# Swapping residues in a minibinder against ScpB

The starting design is a 64-residue minibinder with two helices joined by a long loop. Its target is ScpB, a subunit of the SMC-Scp complex from Burkholderiales.

Target: MDEHLIRNVLEAALLCAQQPMRVSDLAKLFAESDEVKIDVIKQQLLNLQDAWSNKGLELAQLASGWRFQSRPQMQKYLERLNPEKPPKYSRAVLETLAIIAWRQPVTRGDIEDIRGVTVSSQIIKTLEERGWIEVLGHRDAPGRPALLGTTKQFLDDLGLKALDELPGLASEGEVLLAAGDKLAGLFPLEESQEENGSHEQSPVAESNPDTAVVPECGQIVNNG

Starting binder: SPPLSPAEERARIRDLLRRARRFALGLDPDSDEENEEIESDDREFTQEQFERALYAGRAFAAAQ

Here is the predicted structure of the unmutated complex.
């Protein structure tokens, strides 16, 4: 099968996809008679990514697979399509998710012990419906409480391949600078000097460039 | 070094949360200034601020 055609098939599928696609998913686009090997698909994905290097969209590799997304520099323009307020989250939601992300696996009781207040089931439901947390299992303790963790969709929304991409420097000042660099990779600052991998100038890896994309705008299904 | 007690570990995590929130709001994360508005459980964060807090808190935790 011609390489140009393979790349065009991948491009069409990824532009039309509502969620990230793994290489194994992309391989299903080709019949066995087409004789398209996985290594060729991987190479054509890199070629496709490079071909889009100077456009408003980019092809990114995320924890859940490959996805087209708007470049971070486009966010300030795309926000104008929806000048109303972006989604807001309470401190309670933020801290619950942060504890899960930092200390997983954890139970509701573990979270409550840290926060010093009860964790409402609505907070857990909100995070589950956003696809950011999931049940990893149950603790062998009275009540068999669920153990919670973050999902691949959570990583995708932060633009990470894995949680281990968050290590910082030794000092807190250097950690904040390193966090700024990683945030520039997730949602780069307008004046960021790090051009390579500048993911977005706003912190939102997903954008609101169009309402049709909003369902996959950082809220990709966590059934990874 | 010896592991932290459960109470010490909880206090450490609360401090990480506080510093991450302040960083996300553009404040000095190491300031000990109290502000009832930023400590309110109903304080709202934009999605940008929310994501900054999550990322910064991981970096703070990794530095310890």
């Amino acid at each position: 099968m011609d390489e140009h055609l393979i790349r065009n098939v991948l491009e069409a599928a990824l532009l039309c996809a509502q969620q990230p696609m793994r290489v194994s998913d992309l391989a299903k686009l080709f019949a066995e008679s087409d004789e398209v090997k996985i290594d060729v698909i991987k190479q054509q994905l890199l070629n496709l990514q490079d071909a889009w290097s100077n456009k408003g969209l980019e092809l990114a590799q995320l924890a859940s697979g490959w996805r087209f997304q708007s470049r971070p520099q486009m966010q300030k323009y795309l926000e104008r399509l929806n000048p109303e307020k972006p989604p807001k989250y309470s401190r309670a939601v933020l801290e619950t998710l942060a504890i899960i992300a930092w200390r997983q696996p954890v139970t509701r009781g573990d979270i409550e012990d840290i926060r010093g207040v009860t964790v409402s089931s609505q907070i857990i439901k909100t995070l589950e419906e956003r696809g950011w947390i999931e049940v990893l299992g149950h603790r062998d303790a009275p009540g068999r409480p669920a153990l919670l963790g973050t999902t691949k969709q959570f990583l995708d929304d932060l633009g990470l391949k894995a949680l281990d991409e968050l290590p910082g420097l030794a000092s807190e000042g250097e950690v904040l600078l390193a966090a700024g660099d990683k945030l520039a990779g997730l949602f780069p600052l307008e004046e960021s000097q790090e051009e390579n991998g500048s993911h977005e100038q706003s912190p939102v890896a997903e954008s609101n460039p169009d309402t049709a994309v909003v369902p996959e705008c950082g809220q990709i299904v966590n059934n990874g | 070094s010896p592991p932290l007690s459960p109470a010490e570990e909880r206090a450490r995590i609360r401090d990480l949360l506080r510093r991450a929130r302040r960083f996300a709001l553009g404040l000095d994360p190491d300031s000990d200034e109290e502000n009832e508005e930023i400590e309110s459980d109903d304080r709202e964060f934009t999605q940008e601020q929310f994501e900054r807090a999550l990322y910064a808190g991981r970096a703070f935790a990794a530095a310890q």

In this discussion, residues numbered up to 64 are the binder's, and higher numbers are the target's. Binder helix 1 lays Ile13, Leu16 and Leu17 across a target surface that includes Ile99, Trp102 and Ile114. The loop makes backbone hydrogen bonds with target Tyr89 and Arg91, while helix 2 sets Phe50 and Leu54 against a hydrophobic patch around target Leu94, Leu97, Ala98 and Phe154.

Every structure here, and every rise, fall or lack of change in binding, is computed rather than measured. Each mutant is made from and compared with the best design so far, called the reference.

## 1. Arg43→Ile

With Arg43→Ile, computed binding stays about level. This loop residue hydrogen-bonds to target Arg91 backbone to backbone, and isoleucine keeps that bond through a shift in pose. A main-chain contact can survive a very different side chain, which probably explains the tolerance. The starting design remains the reference.

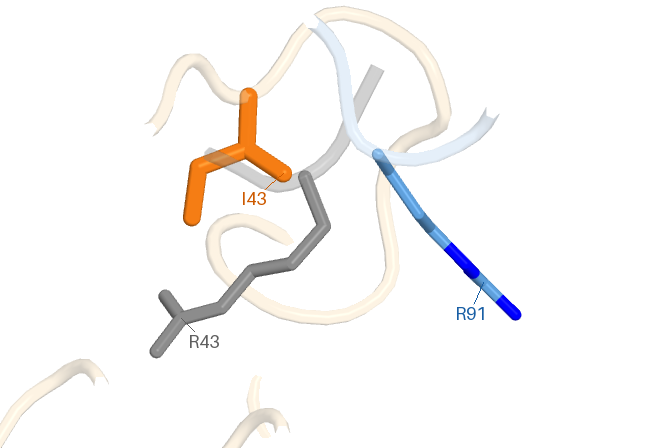
Arg43→Ile beside target Arg91, with the old side chain in gray, the new one in orange and the target residue in blue. The close-ups each come from a single predicted structure, whose polar contacts are dashed; the text goes by what most predictions agree on, which may be fewer bonds.

## 2. Arg21→Phe

Computed binding goes up with Arg21→Phe. On helix 1, the arginine forms a salt bridge with target Glu95 but also lies against the like-charged Arg91. Phenylalanine packs against both and reaches Leu94, so relief from repulsion and added nonpolar contact plausibly outweigh the lost bridge.

The pose also shifts, with binder Asp41 gaining backbone hydrogen bonds to target Arg91 and Ala92 as Glu39 loses its bond to Arg91. This mutant becomes the reference.

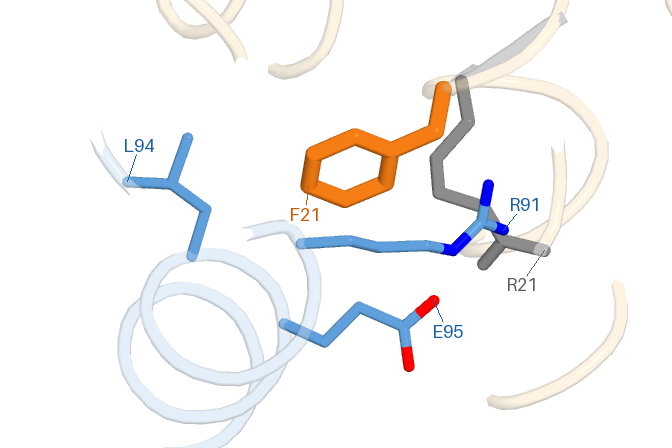
Arg21→Phe among target Arg91, Leu94 and Glu95.

## 3. Ala59→Gly

Ala59→Gly sends computed binding sharply down. Ala59 has no consistent contact with the target, and the mutant cannot be placed reliably, so contacts offer no explanation. Glycine's flexible backbone makes helix formation more costly, and it may weaken helix 2. Alanine stays.

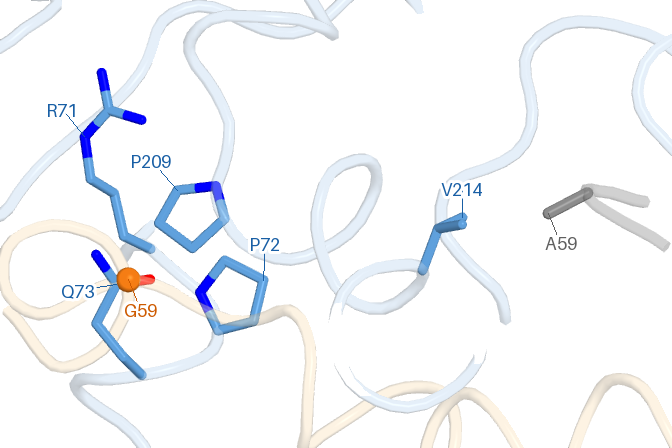
Ala59→Gly, shown with target Arg71, Pro72, Gln73, Pro209 and Val214.

## 4. Phe21→Trp + Arg58→Met

For Phe21→Trp + Arg58→Met, computed binding goes down. Tryptophan keeps the packing against target Arg91, Leu94 and Glu95 and adds a hydrogen bond to Glu95. On helix 2, Arg58 rests against target Glu165 and Pro167, whereas methionine meets Trp102 and Leu166 in a shifted pose.

These reasonable-looking contacts do not explain the drop, and neither swap can be blamed alone. Both are discarded.

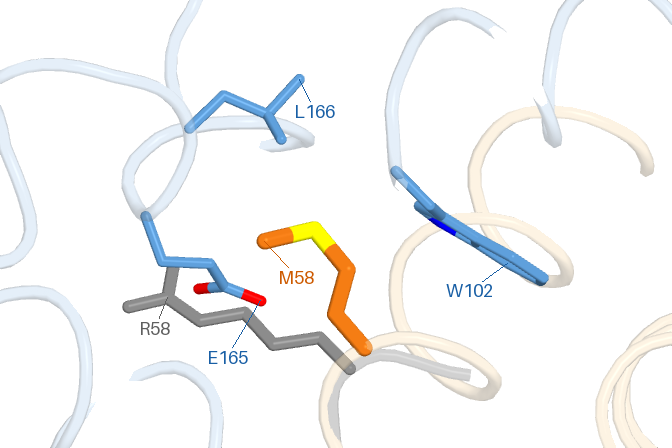
Arg58→Met with target Trp102, Glu165 and Leu166.

## 5. Arg43→Lys

Arg43→Lys takes computed binding up. Lysine preserves the positive charge and the backbone hydrogen bond to target Arg91. The differences appear on helix 2 as the binder resettles: Phe50 picks up target Ala98 and Phe154, and Leu54 reaches Trp102.

Since isoleucine keeps the same backbone bond without benefit, the gain may come from this more distant packing. Lys43 joins the reference.

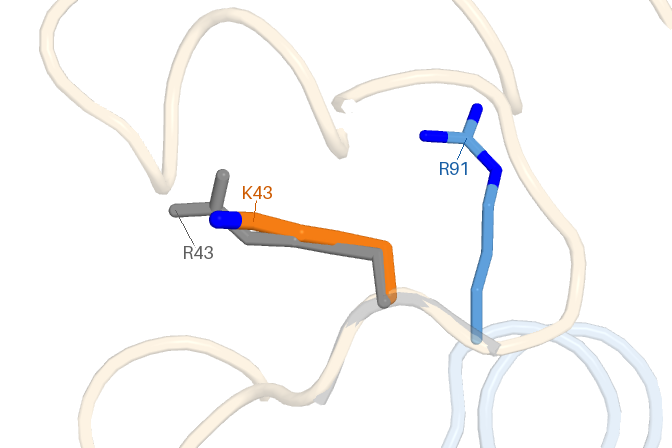
Arg43→Lys next to target Arg91.

## 6. Glu48→Phe

With Glu48→Phe, computed binding goes a long way down. Glu48, near the start of helix 2, has no lasting partner on the target, and the mutant yields no dependable pose to inspect. Replacing a charge with an aromatic ring might disturb the binder itself, but the contacts cannot tell us. The swap is dropped.

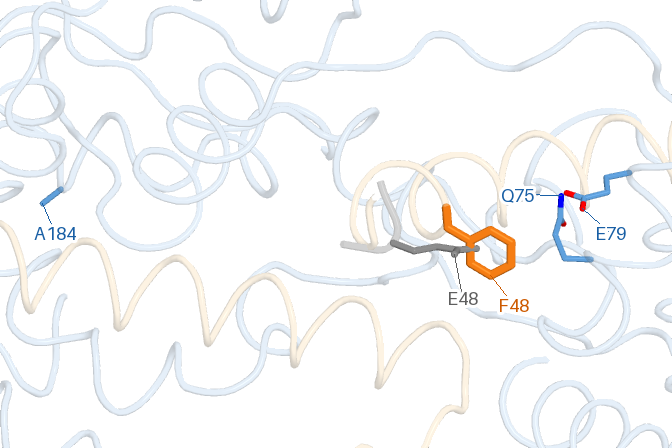
Glu48→Phe, shown with target Gln75, Glu79 and Ala184.

## 7. Glu44→Pro

Computed binding goes down steeply for Glu44→Pro. Glu44 leans on target Lys88 and lies between Lys43 and Phe45, whose backbones bond to target Arg91 and Tyr89. With proline, the binder's placement becomes uncertain. Proline restricts backbone angles and has no amide hydrogen, so it may distort the stretch that pairs with the target. Glu44 is retained.

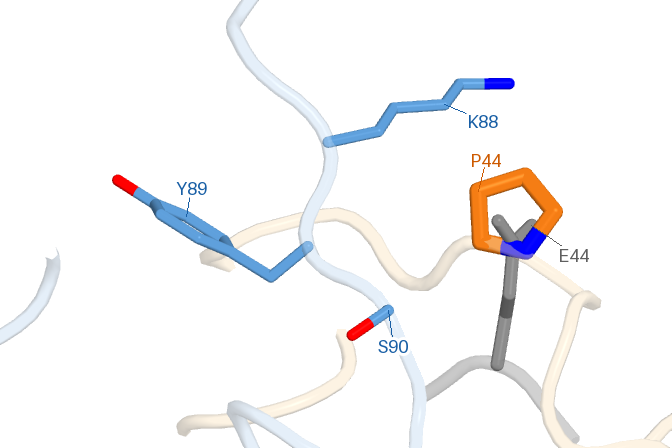
Glu44→Pro alongside target Lys88, Tyr89 and Ser90.

## 8. Ala59→Ile

Ala59→Ile leaves computed binding essentially unchanged. The pose moves, but neither side chain holds a contact with the target. Taken with the glycine result, this suggests that position 59 has room for bulk but is sensitive to backbone flexibility. The reference keeps alanine.

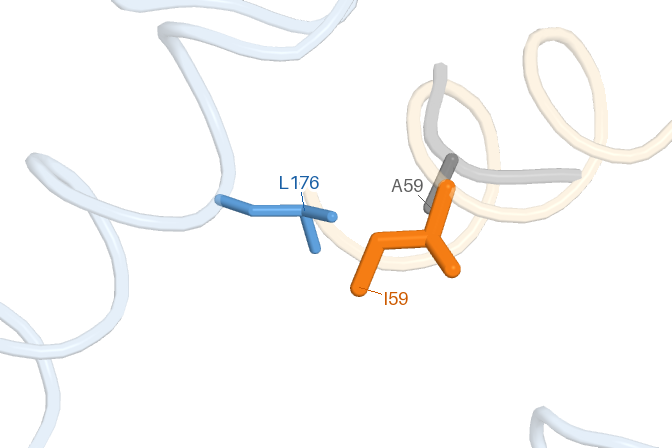
Ala59→Ile with target Leu176.

## 9. Asp41→Tyr

Asp41→Tyr drives computed binding far down. In the reference, this loop aspartate bonds through its backbone to target Arg91 and Ala92, sits against Ala92 and forms a salt bridge with Arg115. No trustworthy pose emerges for the mutant. A large neutral ring cannot make the salt bridge, and it may also crowd the backbone pairing. Aspartate stays.

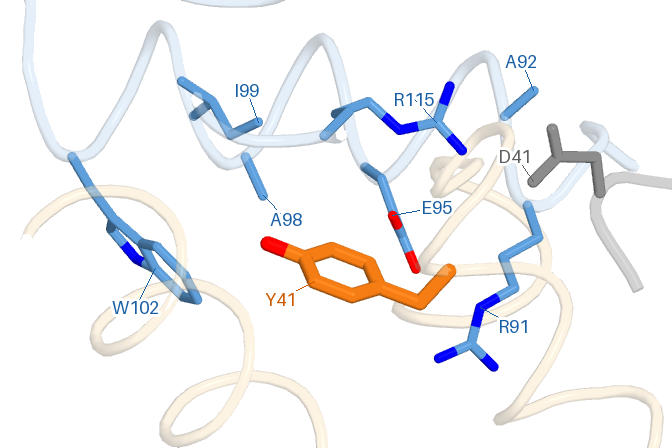
Asp41→Tyr with target residues including Arg91, Ala92, Glu95 and Arg115.

## 10. Asp41→Asn

Computed binding goes down with Asp41→Asn, though less than with tyrosine. Asparagine is nearly the same shape as aspartate and keeps the backbone bonds and the contact with target Ala92. However, the salt bridge to Arg115 becomes an ordinary hydrogen bond, and binder Phe50 loses target Phe154 as the pose shifts.

Together, the two swaps suggest that both size and negative charge matter here. The reference keeps Asp41.

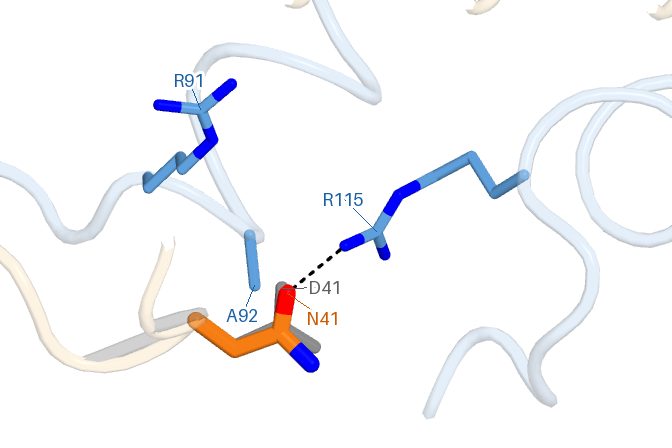
Asp41→Asn beside target Arg91, Ala92 and Arg115.

## 11. Glu48→Gln

For Glu48→Gln, computed binding goes down heavily. There is no regular target contact to lose, yet the mutant has no reliable placement, so the contacts leave this unexplained. Glutamine and phenylalanine both remove a negative charge near the amino end of a helix, where such charges tend to be stabilizing, and that is one possible common cause. Glu48 remains.

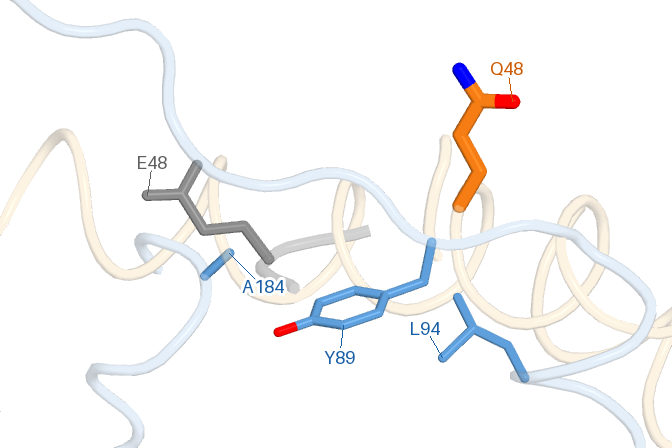
Glu48→Gln, shown with target Tyr89, Leu94 and Ala184.

## 12. Glu51→Val

With Glu51→Val, computed binding goes up. This helix 2 position touches target Leu158 before and after the swap, although the pose adjusts. Leucine offers nothing to a carboxylate, so a compact hydrophobic side chain is probably the better neighbor, avoiding the cost of drawing a charge partly out of water. Val51 is carried forward.

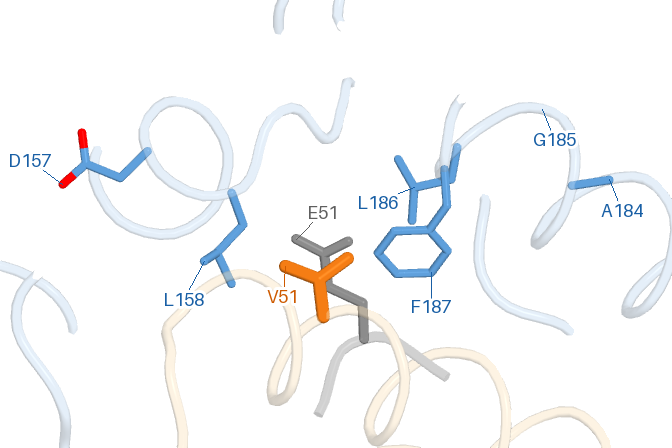
Glu51→Val with target residues including Asp157 and Leu158.

## 13. Phe23→His

Computed binding holds steady with Phe23→His. Position 23 is on helix 1, but neither ring engages the target in a sustained way. Being two residues along from Phe21 should turn it toward another face of the helix, which may be why a more polar ring makes little difference. The reference is unchanged.

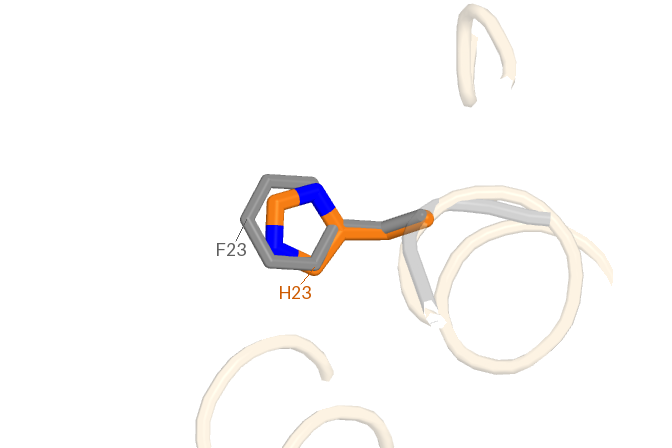
Phe23→His, with no target residue near enough to be drawn.

## 14. Glu34→Val + Tyr55→Glu

Glu34→Val + Tyr55→Glu moves computed binding up. Loop position 34 has no settled target contact in either form. On helix 2, Tyr55 lies against target Leu160 and Leu166, and glutamate gives up that packing as the pose shifts.

The contacts do not account for the gain, and neither swap is tested alone. They enter the reference together.

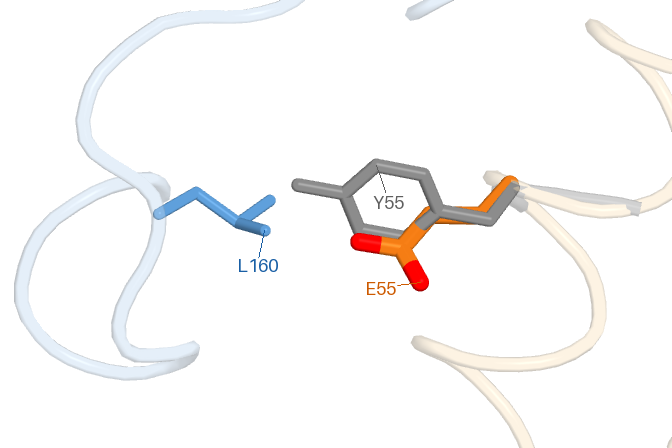
Tyr55→Glu with target Leu160.

## 15. Phe21→Tyr

Phe21→Tyr brings computed binding down by a wide margin. Phenylalanine spans target Arg91, Leu94 and Glu95, while tyrosine keeps only Arg91. Binder Ala61 also loses touch with target Pro167.

The only chemical difference is a hydroxyl at the ring's tip, which may be too polar or reach too far to let the ring settle against Leu94. Phe21 stays.

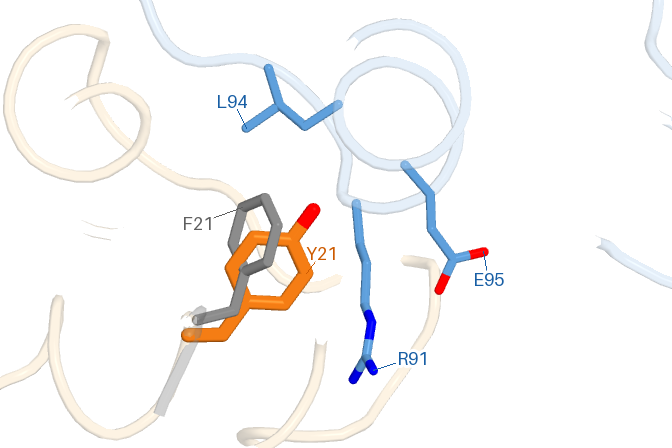
Phe21→Tyr with target Arg91, Leu94 and Glu95.

## 16. Arg14→Leu

With Arg14→Leu, computed binding goes down. From helix 1, arginine hydrogen-bonds to the backbone of target Asp113 and Ile114 and lies along Ile114. Leucine has no side-chain donor and only grazes Ile114.

In the shifted pose, binder Arg10 takes over those hydrogen bonds but loses its packing against Asp113, and Asp41 comes close to the like-charged target Glu95. The compensation appears incomplete, and Arg14 is kept.

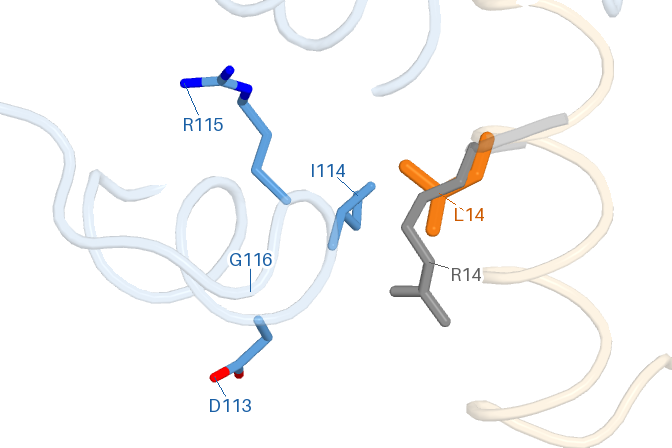
Arg14→Leu beside target Asp113, Ile114, Arg115 and Gly116.

## 17. Gly57→Trp

Computed binding goes down for Gly57→Trp. The helix 2 glycine just brushes target Trp102, whereas tryptophan covers Ala98, Ile99 and Trp102. At the same time, binder Leu17 loses its own contact with Trp102. The large ring seems to compete for a surface that helix 1 already uses, so its extra contacts come at a price. Glycine remains.

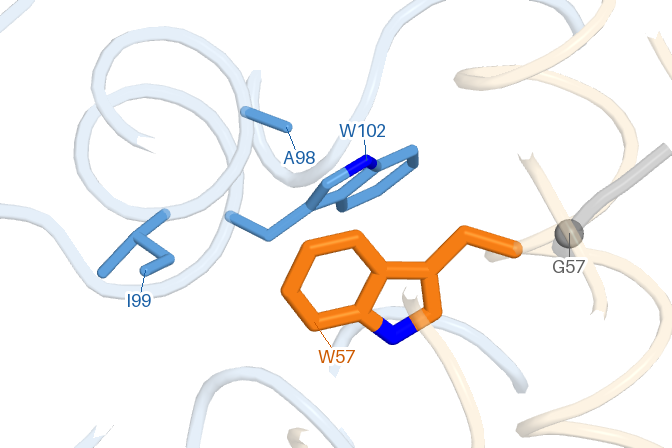
Gly57→Trp against target Ala98, Ile99 and Trp102.

## 18. Phe50→Ile

Phe50→Ile takes computed binding sharply down. The phenyl ring reaches across target Leu94, Leu97, Ala98, Phe154 and Leu158. Of these, isoleucine keeps only Leu94, meeting Tyr89 and Trp132 instead. In the altered pose Leu54 gains target Phe154, but Arg58 and Ala61 lose their packing against Glu165 and Pro167.

A shorter, branched side chain probably cannot fill this broad patch, however hydrophobic it is. Phe50 stays.

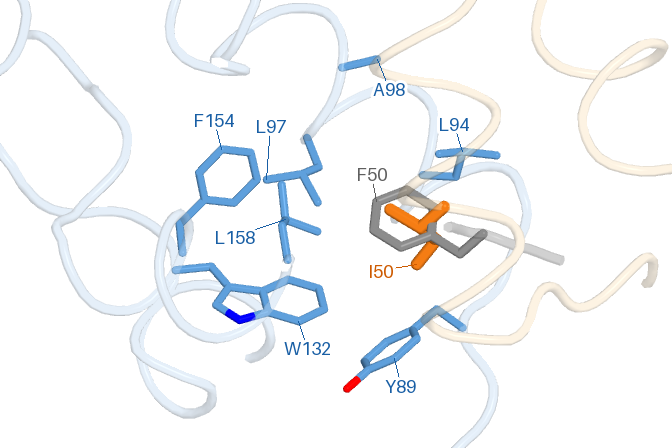
Phe50→Ile among target Tyr89, Leu94, Leu97, Ala98, Trp132, Phe154 and Leu158.

## The resulting design and what ScpB wants

The best design overall is mutant 14, which carries Arg21→Phe + Glu34→Val + Arg43→Lys + Glu51→Val + Tyr55→Glu. Its computed binding is far above that of the start, and its interface is predicted with confidence.

Final binder: SPPLSPAEERARIRDLLRRAFRFALGLDPDSDEVNEEIESDDKEFTQEQFVRALEAGRAFAAAQ

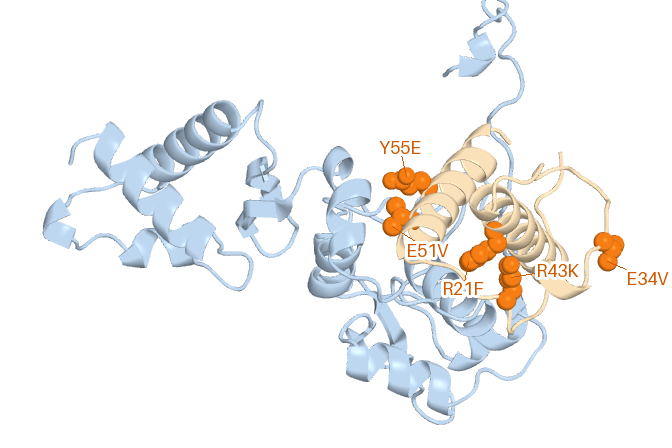
The whole final complex, with the target in pale blue, the binder in pale orange and the side chains that differ from the start as orange spheres.

On helix 1, the predictions favor phenylalanine at position 21, against target Arg91, Leu94 and Glu95, over arginine or tyrosine. At position 14 they prefer arginine, a long hydrogen-bond donor that reaches the backbone of Asp113 and Ile114. Between these sites, Ile13, Leu16 and Leu17 cover the surface around Ile99, Trp102 and Ile114, though no swap tests them.

In the loop, the favored designs pair the backbone of positions 41, 43 and 45 with target Tyr89, Arg91 and Ala92. Position 41 does best with a small acidic side chain facing Arg115, lysine leads the residues tried at 43, and proline is disfavored at 44.

On helix 2, the predictions favor an aromatic ring at 50 for the target's hydrophobic patch, a small nonpolar residue at 51 beside Leu158, and glycine over bulky tryptophan at 57 near Trp102. They also argue against neutralizing Glu48 or placing glycine at 59, even though neither position has a steady contact with ScpB.